Designing a nanobody against the Jumonji ARID domain

The target is the ARID domain of mouse protein Jumonji: WGPNVQRLACIKKHLRSQGITMDELPLIGGCELDLACFFRLINEMGGMQQVTDLKKWNKLADMLRIPKTAQDRLAKLQEAYCQYLLSYDSLSP

The starting nanobody, numbered sequentially rather than by an antibody scheme, is: EVQLLESGGGEVQPGGSLRLSCAASGFTISRRITSWYRQAPGKQREWVSTIGILGTTEYAESVKGRFTISRDNAKNTLYLQMSSLRAEDTAVYYCATKGFVYGRGGVRRDKYWGQGTLVTVKP

Predicted starting complex, target first:
């Protein structure tokens, strides 16, 4: 089962249609970034803009198990959102 | 080509303030992670502050509460507002930008540095 596996596959398919190949998950702080979980958590928190406005990026990073000691972890997480999830998230649910 | 040009360094008394600028060309500053670093004489270059693509800021503990990173997207310029300066803040300050290519082999980056601007806090 695994809606996260299906979600990741959908994200990768969308990226390929945009000319972006992602062979492996990005690493932040030495940990693989769970893009499906990241997408789900952002939406549960009301979307990227609400996460930003309510200053919840630090909480989101903690929920994704990114170590607090990882330098630039919030900037890296936001960059990954912009590169890998933003165009996917702009699709209808 | 990516270029970064720092300015605003100089001499200042303890407790004083300075604002550093970093004019960027060859890329859009709001589309990349941009940071300030500093290097004191005889020491390794150390991270000072970062502003992310979405505007979230992060600071080294040694400067938190005293320094503020910001940017002006219309001028394509990164800033570091420094206040409550101490002798320990004396250093050459560099701006840097980096992009990430994500993969299983870790984060790869292109990273560019400015030439630096000297900040001297008088004893």
């Amino acid at each position: 089962w695994g809606p996260n596996v299906q979600r990741l596959a959908c994200i990768k398919k969308h990226l390929r249609s945009q000319g972006i190949t992602m062979d492996e998950l990005p690493l932040i702080g030495g940990c693989e970034l769970d893009l499906a979980c990241f997408f789900r958590l952002i939406n549960e928190m009301g979307g990227m803009q609400q996460v930003t406005d309510l200053k919840k990026w630090n909480k989101l990073a903690d929920m994704l198990r990114i170590p607090k000691t990882a330098q630039d972890r919030l900037a890296k997480l936001q960059e990954a959102y912009c590169q890998y999830l933003l165009s996917y998230d702009s699709l209808s649910p | 080509e990516v270029q970064l040009l720092e300015s605003g360094g100089g001499e200042v008394q303890p407790g004083g303030s300075l604002r550093l600028s970093c004019a960027a060309s060859g890329f859009t500053i709001s589309r990349r992670i941009t940071s300030w670093y500093r290097q004191a004489p005889g020491k390794q270059r150390e991270w000072v502050s970062t502003i992310g693509i979405l505007g979230t800021t992060e600071y080294a503990e040694s400067v938190k509460g005293r320094f503020t990173i910001s940017r002006d997207n219309a001028k394509n310029t990164l800033y570091l507002q420094m206040s409550s300066l101490r002798a320990e803040d004396t250093a050459v300050y560099y701006c840097a930008t980096k992009g990430f290519v994500y993969g299983r082999g870790g984060v790869r980056r292109d990273k560019y540095w400015g030439q630096g601007t000297l900040v001297t806090v008088k004893p």

All structures and binding outcomes described here are computed predictions, not measurements.

What does L54F/T56V, in the binder's CDR2 loop, do to the starting design? The modelled interface improves, and this mutant becomes the reference, the design on which further substitutions are made. The start has no reliable placement on the target. Now F54 lies against target M48, W57, Q78, Y81 and C82, with a backbone hydrogen bond to Q78, while V56 meets target W57, L74 and Q78. An aromatic ring and a methyl in place of a hydroxyl plausibly suit this largely hydrophobic patch, though their effects cannot be separated.

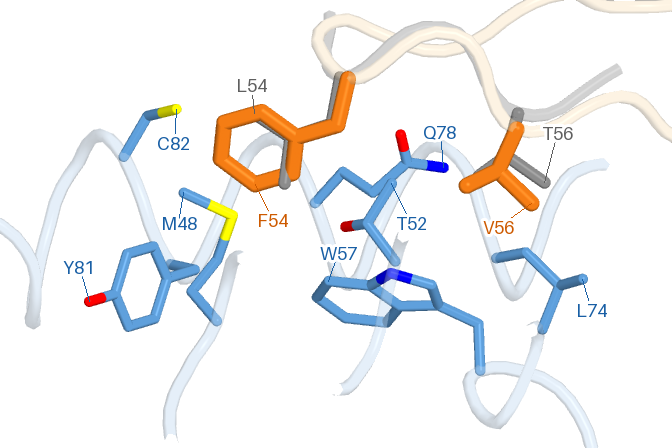
L54F/T56V near target M48, W57, L74 and Y81, with old side chains gray, new ones orange and target residues blue. Here and below, any dashes link polar atoms that lie close in one sampled model; only those that persist from model to model count as bonds in the text.

How does G55L/F100R, spanning CDR2 and CDR3, fare? The calculation strongly disfavors it, finding no dependable binding mode. In the reference, G55 grazes target Q78, while F100 rests on target E79 and Q83 and makes a backbone hydrogen bond to E79. Leucine may strain a loop shaped around glycine, or arginine may fit poorly.

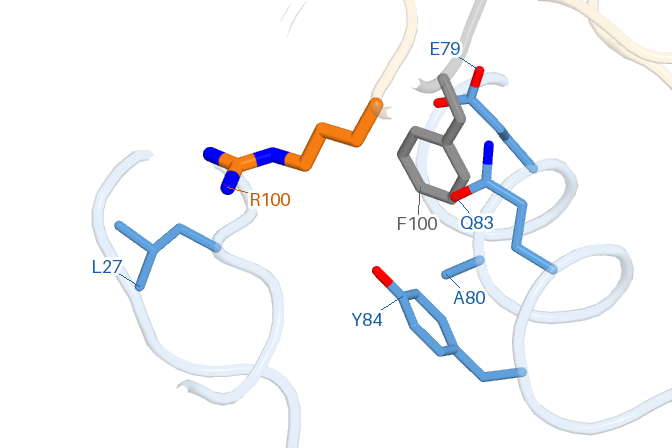
F100R with target E79, Q83 and Y84.

What about G99Y/Y102L, both in CDR3? The prediction is about level, so the reference stays. Y99, like the glycine, only brushes the target. Y102 lies against target I20 and Y84, whereas L102 meets target P26, A80 and Y84 and adds a backbone hydrogen bond to Y84. Binder E58 meanwhile loses hydrogen bonds to target R73 and L74, so gains and losses may cancel.

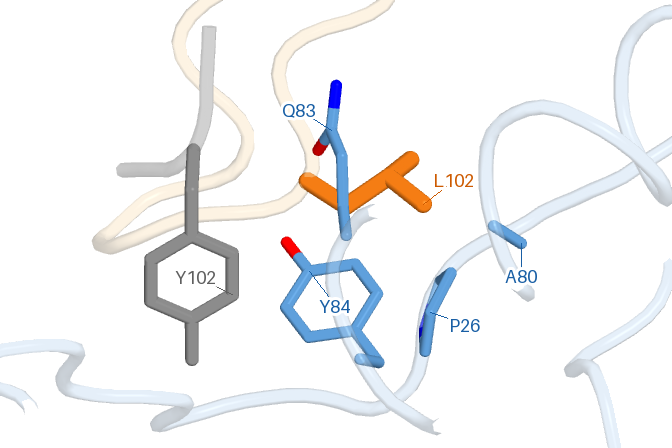
Y102L with target P26, A80 and Y84, the old binder overlaid on the new pose.

What follows from F54T/F100N? The modelled interface deteriorates sharply, and the binder's placement becomes uncertain. Both rings give way to small polar side chains. Threonine probably cannot cover the patch around target M48, W57 and Y81, although the change beside target E79 and Q83 may contribute.

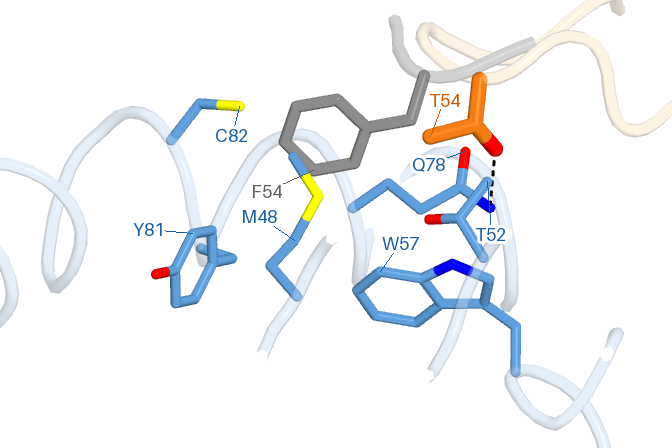
F54T with target M48, W57 and Y81.

How does the calculation treat I53T/E58Y in CDR2? It is heavily disfavored, with no convincing complex. In the reference, I53 contacts target E79 and C82, and E58 hydrogen-bonds to the backbone of target R73, L74 and A75. A carboxylate suits the exposed amides at the start of a helix, a role tyrosine probably cannot fill. Threonine also offers less nonpolar surface at 53.

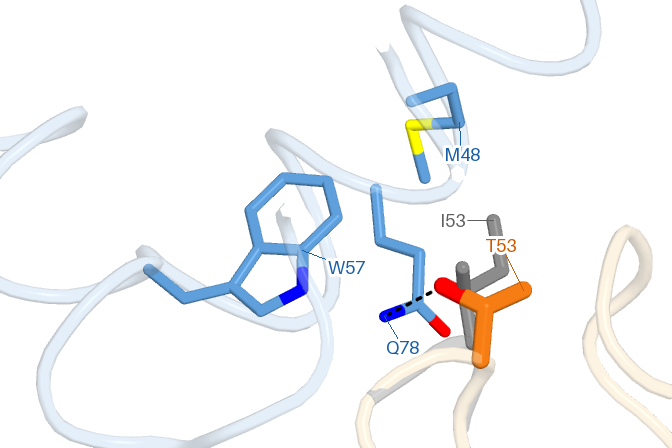
I53T with target M48, W57 and Q78, the old binder overlaid on the new pose.

And if the substitutions are E58M/R109L? The modelled interface deteriorates greatly, leaving no trustworthy pose. R109, in CDR3, has no consistent target contact in this reference, so suspicion falls on position 58. Methionine removes a negative charge near target D72, but also the carboxylate that holds the target backbone.

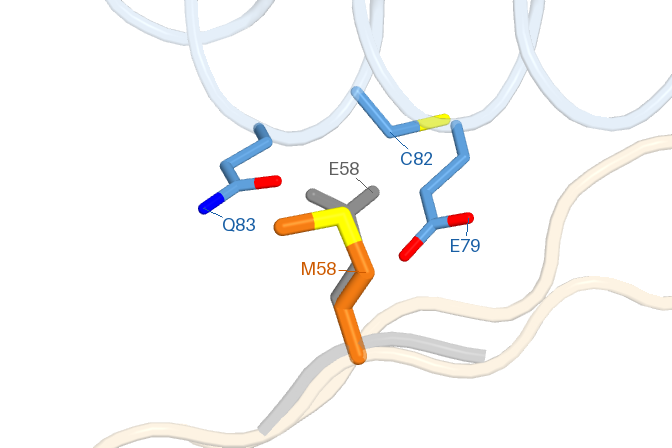
E58M with target E79, C82 and Q83, the old binder overlaid on the new pose.

What happens with S35H/T50R, in CDR1 and CDR2? This mutant is strongly disfavored by the calculation and cannot be placed reliably. Reference T50 sits against target D72 and hydrogen-bonds to it, with S35 just in reach. Arginine might seem a natural partner for aspartate, but there may be too little room for these larger side chains.

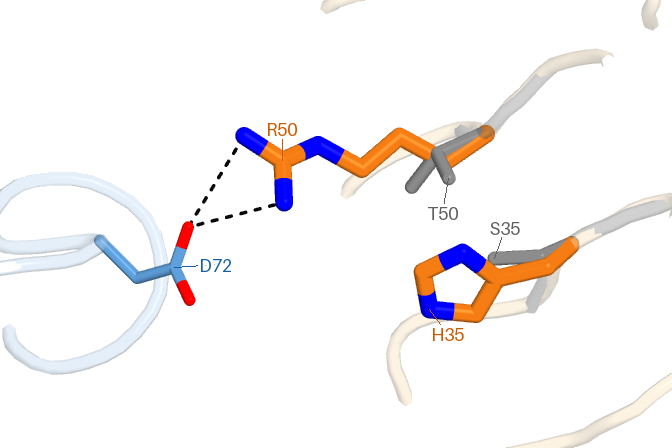
S35H/T50R with target D72, the old binder overlaid on the new pose.

Where does F100E/G105H, in CDR3, lead? The modelled interface deteriorates. E100 gains a hydrogen bond to target Y84, and H105 makes one to target D23 where glycine had no regular partner. However, E100 brings its negative charge close to target E79, V56 leaves target W57, and E58 loses part of its hold on the target backbone. These costs appear to outweigh the new bonds.

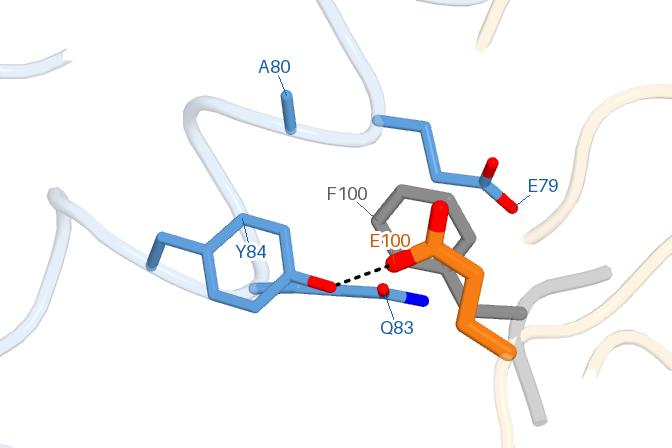
F100E with target E79, Q83 and Y84.

How does F100V/R109E compare? The calculation rates it about the same, and it is not kept. V100 retains the packing and backbone hydrogen bond with target E79 and adds a backbone bond to target Q83, while E58 loses its bonds to target R73 and L74. Position 109 has no lasting contact with either charge. Position 100 seems not to need a ring.

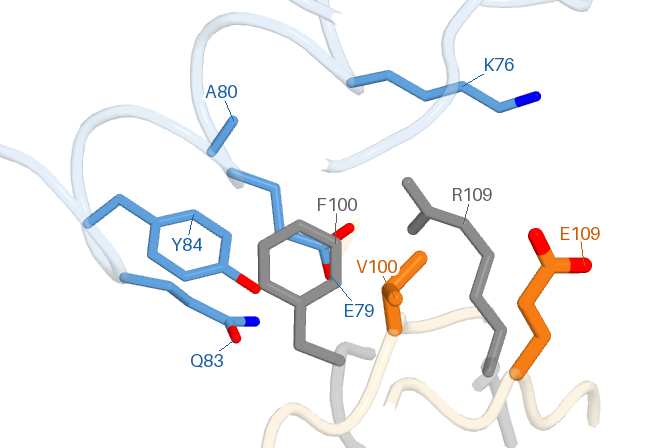
F100V/R109E with target K76, E79 and Q83.

What comes of G55R/Y102L? It is disfavored by a wide margin, with no well-defined predicted complex. Y102L alters the contact with target I20 and Y84, but was tolerated alongside G99Y, making G55R the likelier cause. Both replacements of this glycine accompany a lost pose, suggesting that the loop needs its smallness or flexibility near target Q78.

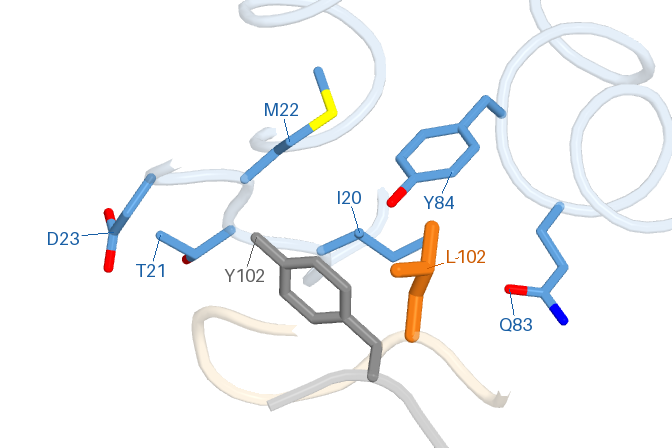
Y102L with target I20, Q83 and Y84.

What is the effect of I53M/V107L, in CDR2 and CDR3? The mutant is favored by the calculation and becomes the reference. M53 keeps isoleucine's contacts with target E79 and C82 and adds a backbone hydrogen bond to target Q78, perhaps because an unbranched side chain lets the loop settle. L107 only skims target Q83 and Y84, whereas valine rested on Y84. Neither substitution can be credited alone.

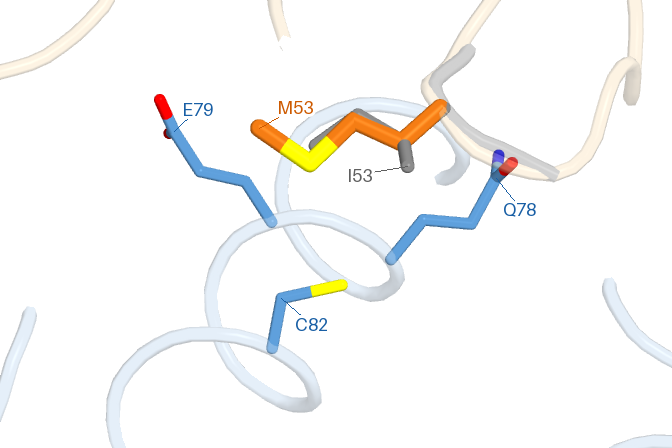
I53M with target Q78, E79 and C82.

How does this reference respond to I33W/V56N? The modelled interface deteriorates severely, and no clear pose remains. I33, in CDR1, fits against target A75, K76 and E79, where tryptophan may be too bulky. Asparagine at 56 would put a polar amide against hydrophobic target W57 and L74. Either could be responsible.

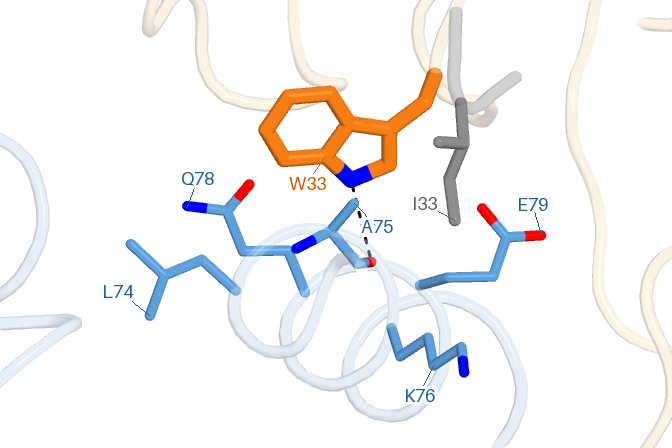
I33W with target A75, K76 and E79.

What if M53I/F100S restores isoleucine and introduces serine? The predicted outcome is essentially unchanged, so the reference keeps M53 and F100. I53 contacts target E79 but lacks methionine's links to Q78 and C82, while S100 trades packing for hydrogen bonds to target E79 and Q83. A salt bridge that the reference makes between R109 and target E79 disappears, possibly offset by wider packing of binder Y102.

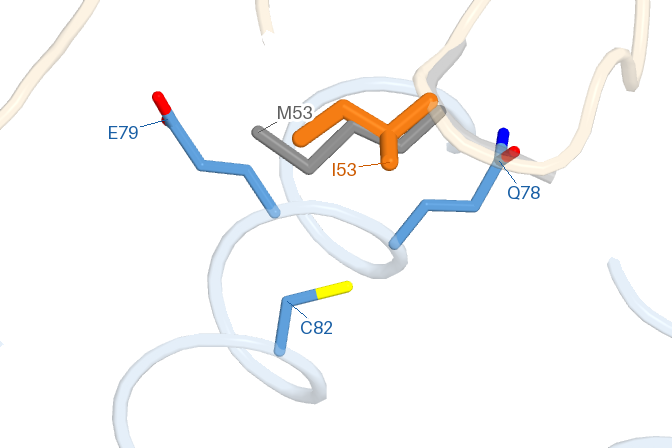
M53I with target Q78, E79 and C82.

What does the calculation make of F54H/R109E? It strongly disfavors the pair and gives no reliable placement. Histidine is smaller and more polar than phenylalanine, probably a poor match for target M48, W57 and Y81. R109E was tolerated earlier, which points toward position 54, but here it also removes the salt bridge to target E79.

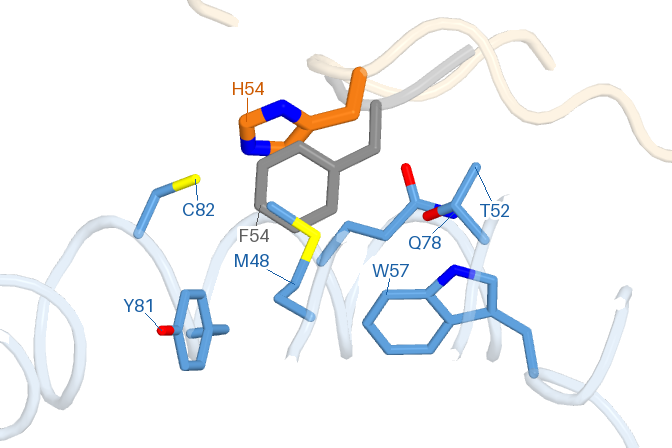
F54H with target M48, W57 and Y81.

How does Y102F/R109N turn out? The modelled interface deteriorates drastically, and the pose becomes doubtful. Reference Y102 only grazes target I20, and asparagine cannot replace the salt bridge to target E79. Yet other mutants lost either that tyrosine or that bridge at no overall cost, so the contacts do not explain so large a drop.

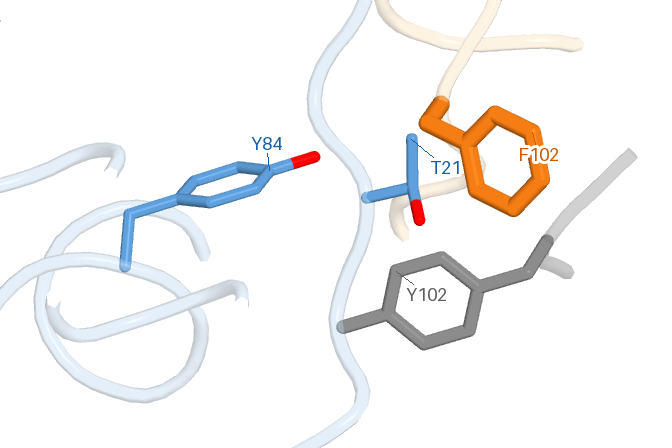
Y102F with target T21 and Y84, the old binder overlaid on the new pose.

And M53I/E58W? The calculation disfavors it heavily, yielding no credible arrangement. Isoleucine has already served at 53, so tryptophan is the likelier problem. Like tyrosine and methionine, it lacks the carboxylate with which E58 engages the backbone of target R73, L74 and A75.

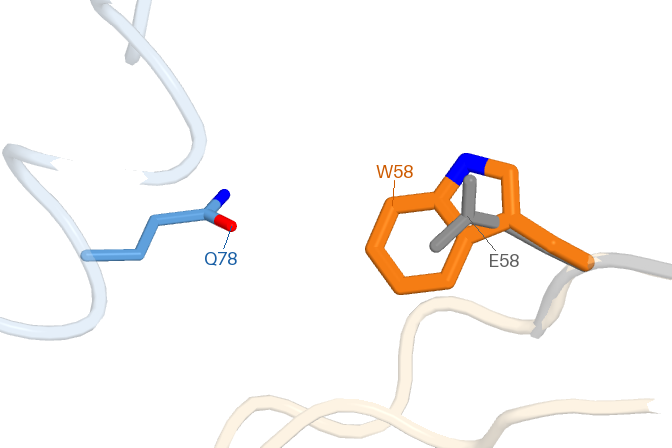
E58W with target Q78, the old binder overlaid on the new pose.

What results from F54Y/F100H? The modelled interface deteriorates. Y54 still meets target M48, Q78 and C82 but loses W57 and Y81, suggesting that the added hydroxyl displaces the ring. H100 hydrogen-bonds to target Q83 but leaves E79, and the binder's salt bridges to target D72 and E79 vanish, so the cost may be shared.

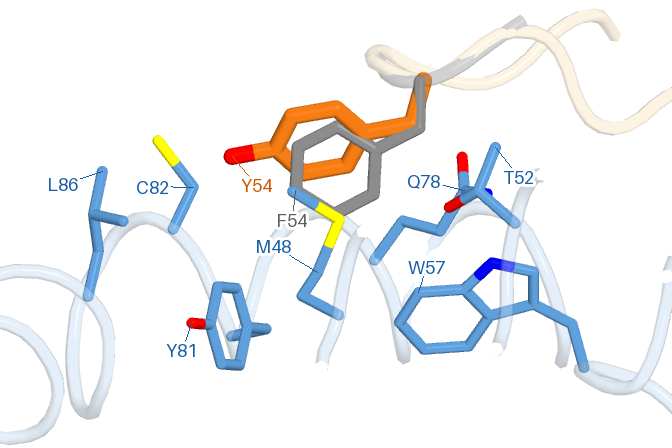
F54Y with target M48, W57, Y81 and C82.

What does K98T/F100L do in CDR3? It is favored by the calculation and becomes the reference. K98 formed a salt bridge with target D72 but also sat near the positive target K76. T98 gives up both and lightly touches target E79, while L100 keeps the packing on E79 without that on Q83. Relief of repulsion may help, but R109 now approaches target K76, so the explanation is uncertain.

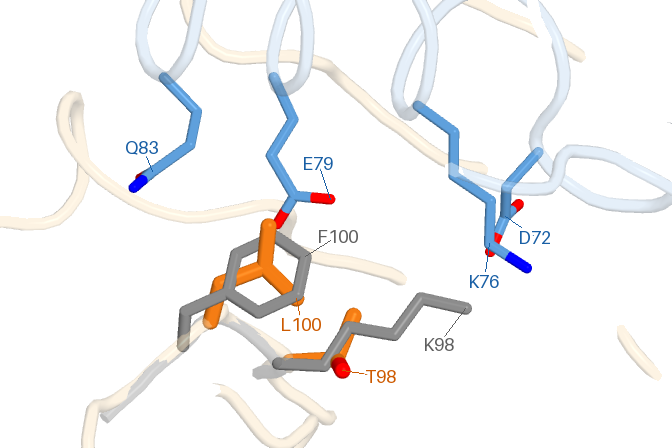
K98T/F100L with target D72, K76, E79 and Q83.

The best design overall carries I53M/L54F/T56V/K98T/F100L/V107L. It is strongly favored over the start, and its interface is predicted with moderate confidence. Its sequence is: EVQLLESGGGEVQPGGSLRLSCAASGFTISRRITSWYRQAPGKQREWVSTIGMFGVTEYAESVKGRFTISRDNAKNTLYLQMSSLRAEDTAVYYCATTGLVYGRGGLRRDKYWGQGTLVTVKP

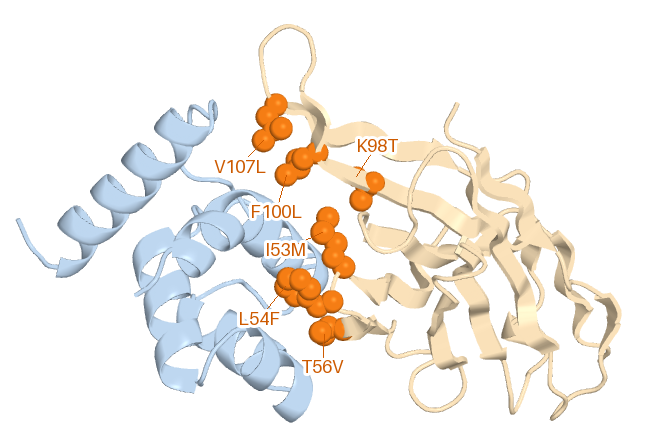
The final complex, with the target pale blue, the binder pale orange and side chains that differ from the start as orange spheres.

The predictions favor a binder anchored by CDR2: phenylalanine at 54 against target M48, W57 and Y81, valine at 56 beside target W57 and L74, methionine or isoleucine at 53, and glutamate at 58 facing the target backbone from R73 to A75. Binder I33 and T50 support this core, framework Y37 and W47 meet target Q71, and R109 pairs with target E79. Position 100 is more permissive: leucine is favored together with T98, and phenylalanine, valine and serine are accommodated.

Although every substitution was tested in a pair, the predictions argue against polar replacements at 54 or 56, added bulk at 33, 35, 50 or 55, a charge at 100, and loss of the carboxylate at 58.